The target is a transcriptional regulator from Gammaproteobacteria.

Target sequence: MKARIGIMSNALVQKYMLAIASGKYHREADEPKIWFVSINALGQILNPENIALLRLMTKHQPETISELAALSNRQLSNLSVTLQTLNGHGFVELIKTGRKVKPKALYTDFEIIVDSAFEARINAA

Starting nanobody, numbered sequentially along the chain: AVQLQASGGGFVQPGGSLRLSCAASGFTFSNYLMGWFRQAPGKEREFVSAIMQLGLITYYADSVKGRFTISRDNSKNTVYLQMNSLRAEDTATYYCAAFNRWANRGSEPEAYWGQGTQVTVSS

This is the structural model for those sequences.
Amino acid sequence: MKARIGIMSNALVQKYMLAIASGKYHREADEPKIWFVSINALGQILNPENIALLRLMTKHQPETISELAALSNRQLSNLSVTLQTLNGHGFVELIKTGRKVKPKALYTDFEIIVDSAFEARINAA
Amino acid sequence: AVQLQASGGGFVQPGGSLRLSCAASGFTFSNYLMGWFRQAPGKEREFVSAIMQLGLITYYADSVKGRFTISRDNSKNTVYLQMNSLRAEDTATYYCAAFNRWANRGSEPEAYWGQGTQVTVSS
């Protein structure tokens, strides 16, 4: 599954949300669903280690965070913090099944999009 | 049915404070971005603040940055706007809105609006 990640300034995010809420802009199906203020901000979250973790989750489909810790050779406490961060940005889903939490990677491949035509559509709305 | 109920508005003098609340029902609150917007008489509705699903990432209009603080409590399905150092230009009807960040729900609207709550800042 490929994520389309947009780079969008805070000012553009504000215009975007207002335009959607006002009915002046309708989101397209292929529009980026994950937005970062900068490439540097994206790189702090989507680093090589975290990309490898997302791919490991897709390959082995662990049923618990403990299984993922063993597969990735990571300490459980550090892994839990990483998964919460990835979940908050939309890269991971944390699925509670009874007393267990299944970590699910939503994406393994990524496109980073800086799109002046998109910005123009939001500003014209 | 989806409901967003904004409350906490009122009359306040310049320099005063108010705390707005927006209680949500009818959807899975933790899956939604929440935002505050405002509209003064004769003006277009404008963005005030927004907060992401887990509360880690927030946005503010430049005119309110440093004076307003958005927060959310997902266990109470409520978003808040703490408004400090209020000015006459903050006078408006304040609206909360909920956005599904993932625009893949064909039958749902992209955003839900709450009823407004009036904030009046005057001497």

All structures and outcomes here are computed predictions, with no experimental test behind them.

Glu110Phe, in the binder's CDR3, sharply decreases predicted affinity. The glutamate lies against target Ile20 and His26 and holds target Arg27 through a salt bridge and a hydrogen bond to its backbone. Phenylalanine can make neither bond, which may explain why the variant has no reliably modelled pose.

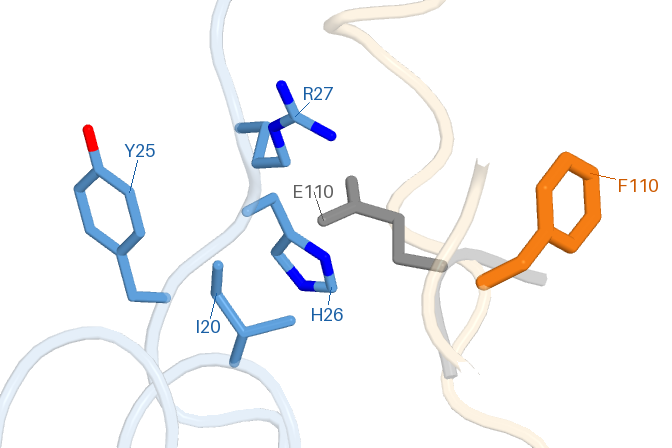
Binder Glu110Phe, with the old side chain in gray, the new one in orange, and target Ile20, Tyr25, His26 and Arg27 in blue. Only one of the repeated predictions is pictured each time, with dashes for its possible hydrogen bonds; a bond that most other predictions lack is treated as absent in the text.

Leu33Ile + Ala103Gly, in CDR1 and CDR3, improves the modelled interface and becomes the best design so far. Binder residue 33 stays against target Met17, while residue 103, without its methyl group, now only grazes target Arg27. A better hydrophobic fit or a freer loop could be responsible, but the effects are not separated.

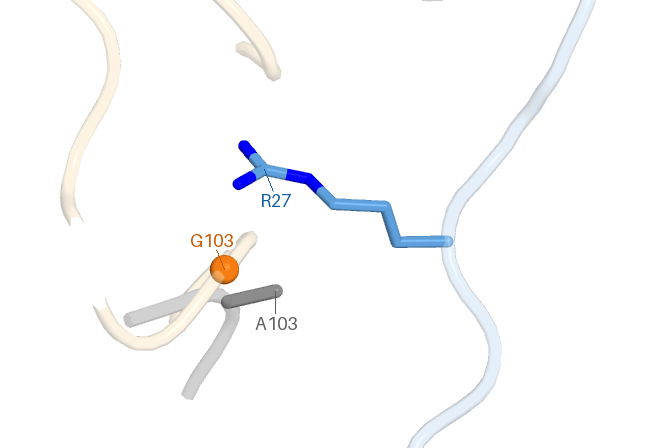
Binder Ala103Gly beside target Arg27.

With Leu54Asp + Trp102Leu, in CDR2 and CDR3, predicted binding is weaker. Leu54 touches target Asn87, whereas the aspartate meets target Gly88 and hydrogen-bonds to its backbone. Leu102 keeps the tryptophan's contact with target Lys33. The new bond may not repay the cost of desolvating a charge or losing a broad ring.

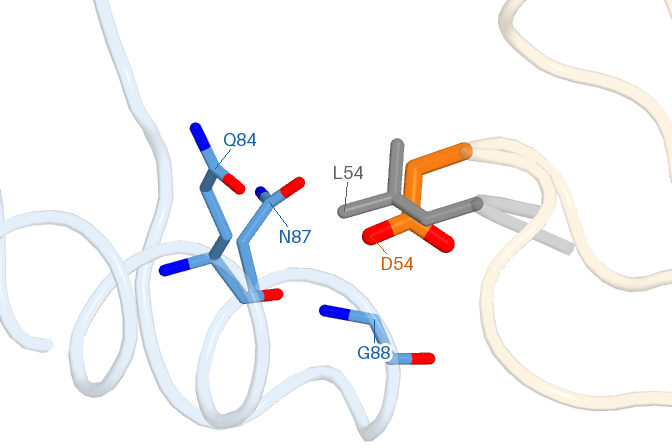
Binder Leu54Asp with target Gln84, Asn87 and Gly88.

Ala50Phe + Glu110Gln, in CDR2 and CDR3, lowers predicted affinity. Phe50 reaches target Val13 as well as Met17, but binder Phe47 and Tyr59 lose Met17, suggesting crowding. Gln110 hydrogen-bonds to target His26 and gives up the salt bridge and hydrogen bonds with target Arg27. Either substitution could account for the decline.

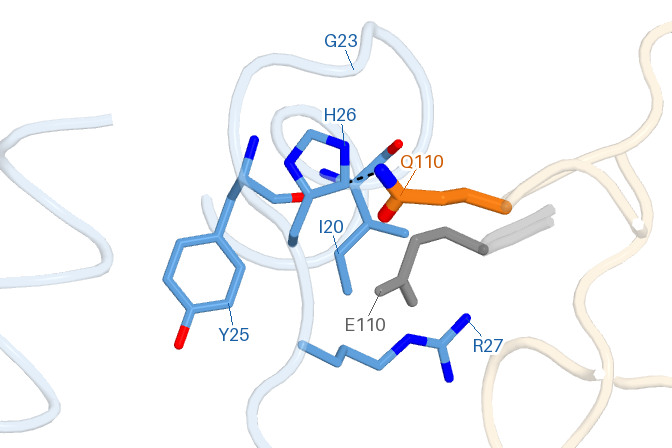
Binder Glu110Gln with target Ile20, His26 and Arg27.

Tyr59Arg, in CDR2, weakens predicted binding. The tyrosine rests on target Val13 and Met17, a nonpolar surface that probably suits a ring better than a charged group. The variant cannot be placed with confidence, so the arginine's contacts are unknown.

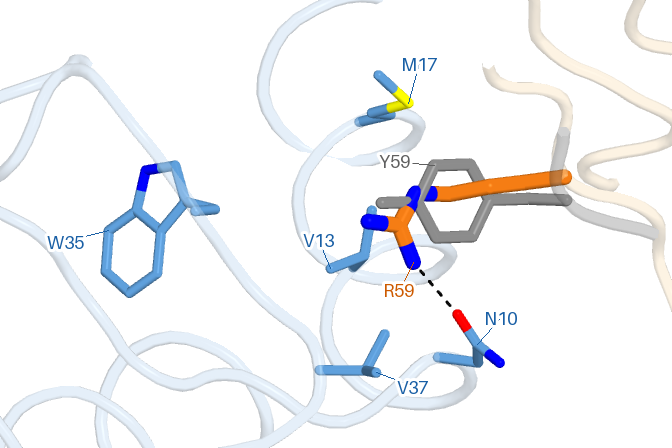
Binder Tyr59Arg near target Asn10, Val13, Met17 and Trp35.

For Leu56Gly + Glu110Phe, in CDR2 and CDR3, predicted affinity falls steeply. No dependable pose emerges. Leu56 only brushes target Gln84, while Glu110 bonds to target Arg27. Since Glu110Phe alone causes a large loss in the starting design, it is probably sufficient here too.

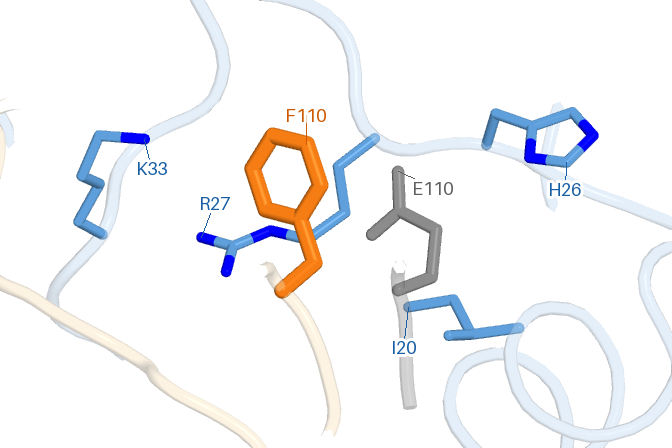
Binder Glu110Phe with target Ile20, His26, Arg27 and Lys33.

Gln53Leu + Phe99Ile, in CDR2 and CDR3, greatly increases predicted affinity, and both substitutions are carried forward. Residue 53 has no consistent target contact before or after. Phe99 touches target Ile20 and Ala21, whereas Ile99 sits against Met17 and Ala21. A compact, branched side chain may fit this helix face better, though a contribution from Leu53 cannot be excluded.

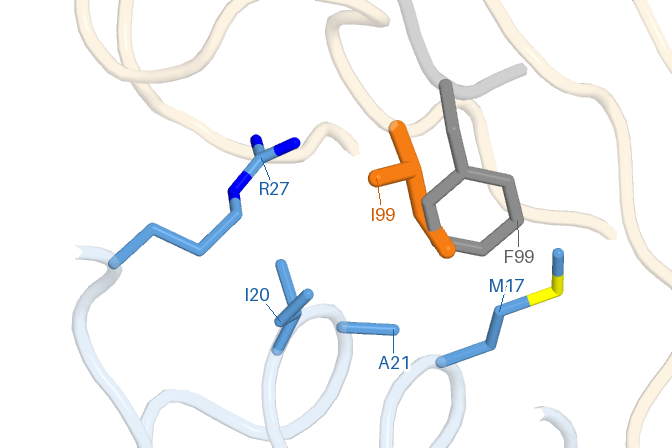
Binder Phe99Ile with target Met17, Ile20, Ala21 and Arg27.

With Met52Leu + Tyr59Leu, both in CDR2, the modelled interface deteriorates. Residue 52 leaves target Trp35 and hardly reaches Met17, while residue 59 keeps target Asn10 and Val13 but loses Met17. Binder Leu53 gains target Gly88 and His89, but binder Ala50, Leu54 and Trp102 lose contacts. The leucines may lack the reach of the side chains they replace.

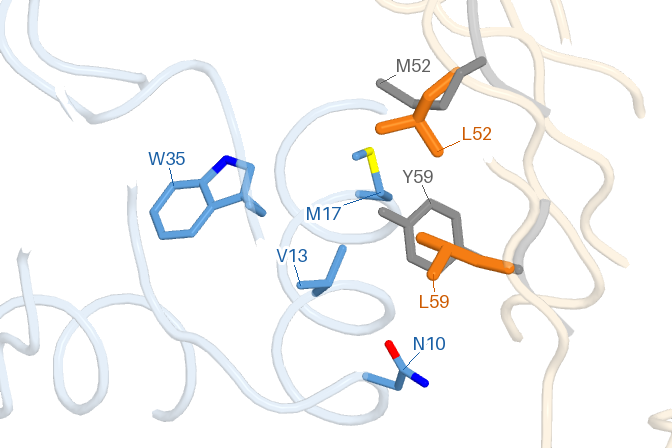
Binder Met52Leu + Tyr59Leu with target Asn10, Val13, Met17 and Trp35.

Gly103Asn + Glu110Trp, both in CDR3, makes predicted binding much weaker. Gly103 skims target Arg27 and Glu110 pairs with its charge, but the variant has no trustworthy pose to compare. As with phenylalanine, putting a bulky ring in place of the acid is a plausible cause, although Asn103 may add to the loss.

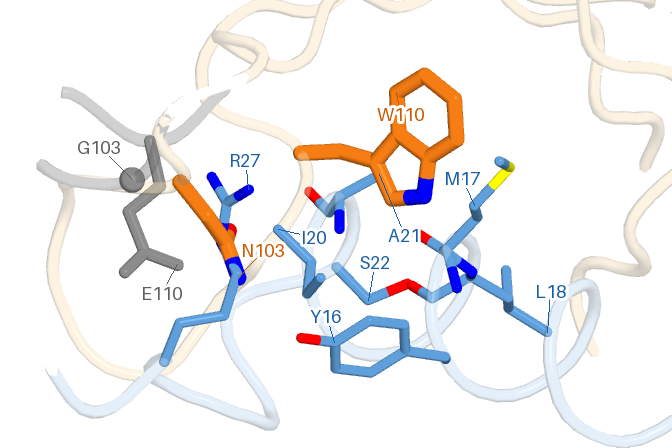
Binder Gly103Asn + Glu110Trp laid onto the earlier design's pose, with target Met17, Ile20, Ala21 and Arg27.

Ile33Val, in CDR1, decreases predicted affinity. Isoleucine spans target Met17 and Trp35, while valine, one carbon smaller, retains only Met17. That extra reach from the helix to the strand appears to matter.

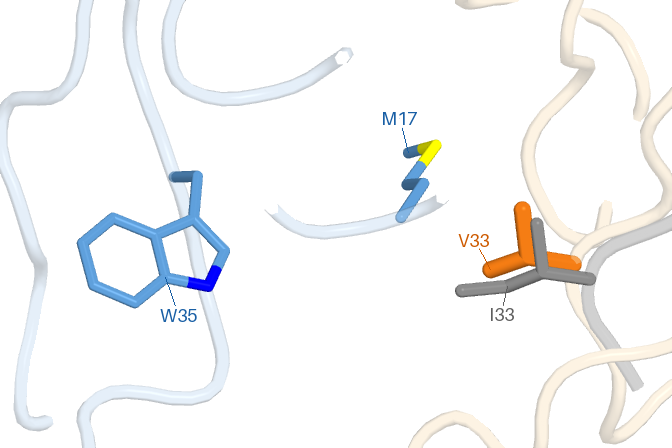
Binder Ile33Val beside target Met17 and Trp35.

Ile57Leu + Tyr59Asn, in CDR2, gives a poorer modelled interface. Residue 57 still touches target His89. Asn59 hydrogen-bonds to target Asn10 and Gln14 but gives up the tyrosine's contacts with Val13 and Met17, and binder Met52 moves from target Trp35 to Met17. The polar bonds may be a poor exchange for nonpolar coverage, though neither substitution is tested alone.

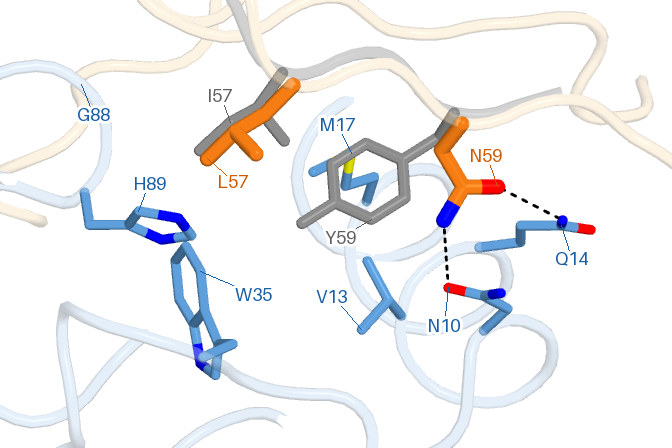
Binder Ile57Leu + Tyr59Asn with target Asn10, Val13, Gln14, Met17 and His89.

With Ile57Tyr, in CDR2, predicted affinity drops sharply. Tyrosine keeps the isoleucine's contact with target His89 and adds a hydrogen bond to it, but binder Met52 loses target Trp35. The larger ring may disturb neighbouring packing at a cost that outweighs the added bond.

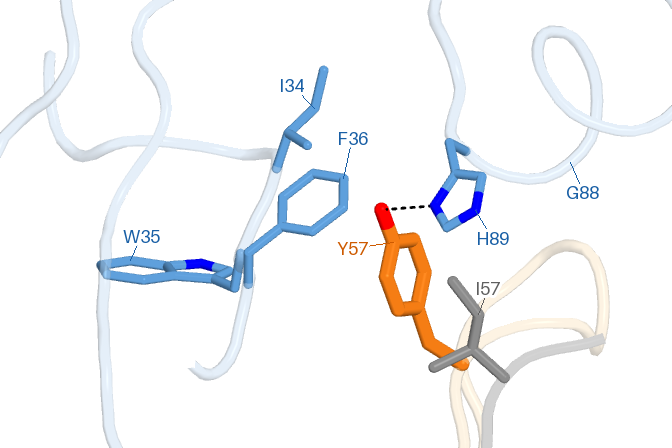
Binder Ile57Tyr near target Trp35, Gly88 and His89.

Tyr59Ala + Gly103Asp, in CDR2 and CDR3, leaves predicted binding far weaker. Alanine keeps target Val13 but not Asn10 or Met17, and residue 103 remains at the fringe of target Arg27. The binder shifts, its Ile33 losing target Trp35 and its Glu110 gaining target His26. Removing the tyrosine ring probably uncovers nonpolar surface, and replacing glycine may also constrain the loop.

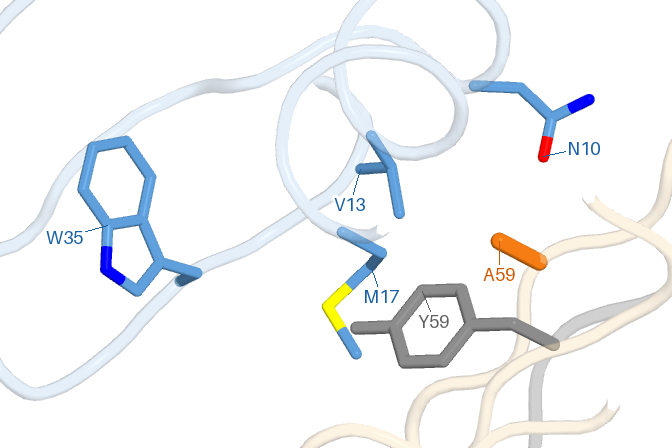
Binder Tyr59Ala with target Asn10, Val13, Met17 and Trp35.

For Ile57Ser + Arg101Tyr, in CDR2 and CDR3, predicted affinity is essentially unchanged, and the best design so far is retained. Serine replaces packing against target His89 with hydrogen bonds to His89 and the Gly88 backbone. Tyr101 keeps the bond to the backbone of target Lys33, leans on that residue, and bonds through its own backbone to target Arg27. Meanwhile binder Phe37 loses target Met17 and Ala21, and binder Glu110 loses its bond to the Arg27 backbone. Gains and losses may cancel.

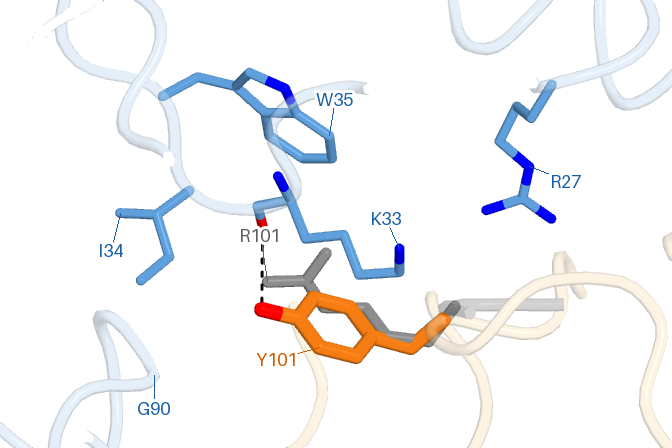
Binder Arg101Tyr with target Arg27, Lys33, Ile34 and Trp35.

With Ala97Met, at the base of CDR3, the modelled interface deteriorates severely. Alanine scarcely reaches target Ala21. Methionine presses against it, but binder Phe37 and Ile99 lose Ala21, and binder Phe47 loses target Met17. The longer side chain seems to push its neighbours off the helix.

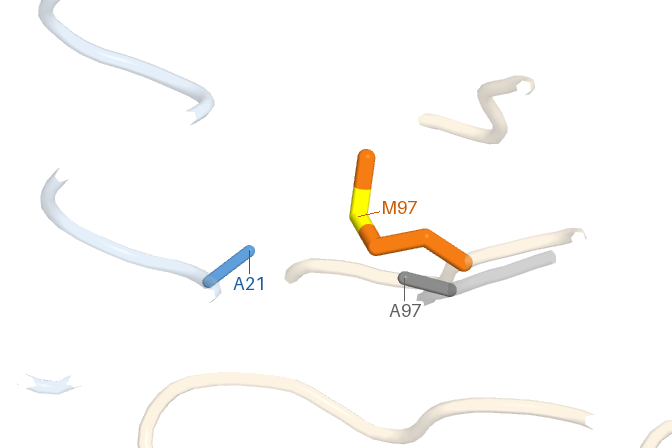
Binder Ala97Met beside target Ala21.

Ile33Val + Ala97Leu, in CDR1 and CDR3, greatly decreases predicted affinity. The pose is too uncertain to show what becomes of the contacts with target Met17, Trp35 and Ala21. Valine is unfavorable on its own, and leucine may crowd position 97 as methionine appears to.

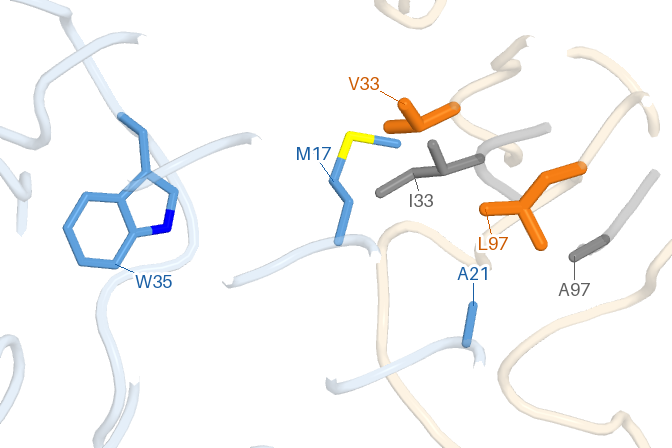
Binder Ile33Val + Ala97Leu with target Met17, Ala21 and Trp35.

Ala111Tyr, in CDR3, strengthens predicted binding and is carried forward. Where alanine lightly touches target Ile20 and Ala21, tyrosine lies across both and extends to Gly23. Binder Phe37 loses target Met17 and Ala21, and binder Glu110 loses its bond to the backbone of target Arg27 while keeping the salt bridge. Covering the end of the helix apparently outweighs these losses.

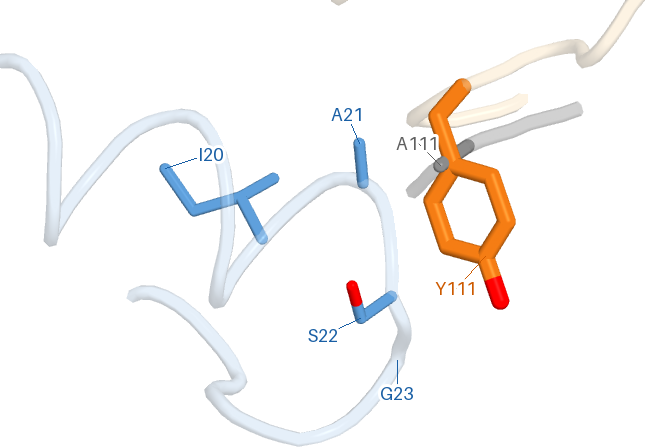
Binder Ala111Tyr with target Ile20, Ala21, Ser22 and Gly23.

Asn100Gln + Glu110Phe, both in CDR3, brings a large decrease in predicted affinity. Both original residues engage target Arg27, Asn100 through its backbone and Glu110 through its charge. No reliable pose is found, as with every aromatic tried at position 110, so the effect of Gln100 remains unclear.

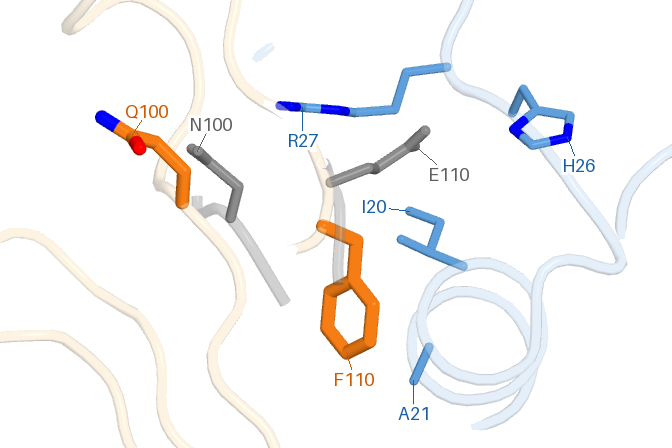
Binder Asn100Gln + Glu110Phe with target Ile20, Ala21, His26 and Arg27.

The best design overall carries Leu33Ile + Gln53Leu + Phe99Ile + Ala103Gly + Ala111Tyr. Its predicted binding is much stronger than that of the start, and its interface is modelled with confidence.

Final sequence: AVQLQASGGGFVQPGGSLRLSCAASGFTFSNYIMGWFRQAPGKEREFVSAIMLLGLITYYADSVKGRFTISRDNSKNTVYLQMNSLRAEDTATYYCAAINRWGNRGSEPEYYWGQGTQVTVSS

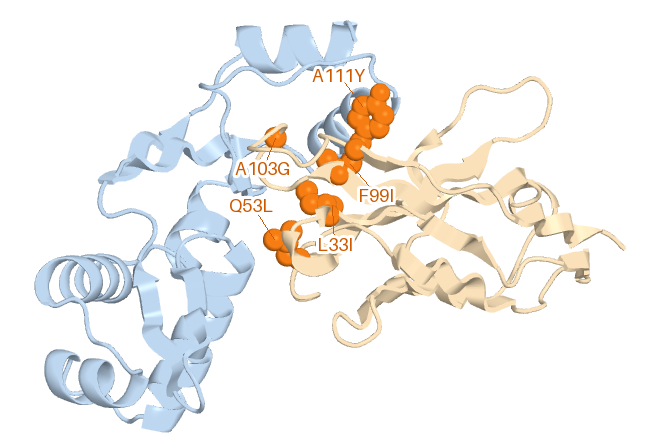
The final complex, with the target in pale blue, the binder in pale orange, and side chains that differ from the start as orange spheres.

The predictions favor a binder that lays a closely fitted hydrophobic surface along the target helix from Val13 to Ala21. Binder Ile33, Phe47, Ala50, Tyr59 and Ile99 surround target Met17, while framework Phe37 and Trp113 meet target Leu18 and Ala21. Binder Ile33 and Met52 extend this surface to target Trp35. Isoleucine is preferred over valine at position 33 and tyrosine over alanine at 111, and every variant replacing Tyr59 fares worse. Leu53, Ile99 and Gly103 are favored as members of pairs, with their individual shares unresolved.

At the target's Arg27 loop, the models favor glutamate at binder position 110, probably for its salt bridge. They disfavor aromatics there, larger side chains in place of Ala97, and tyrosine at 57. Added bulk appears useful where there is room for it, as at the end of the helix, but a new contact or hydrogen bond does not by itself mean stronger predicted binding.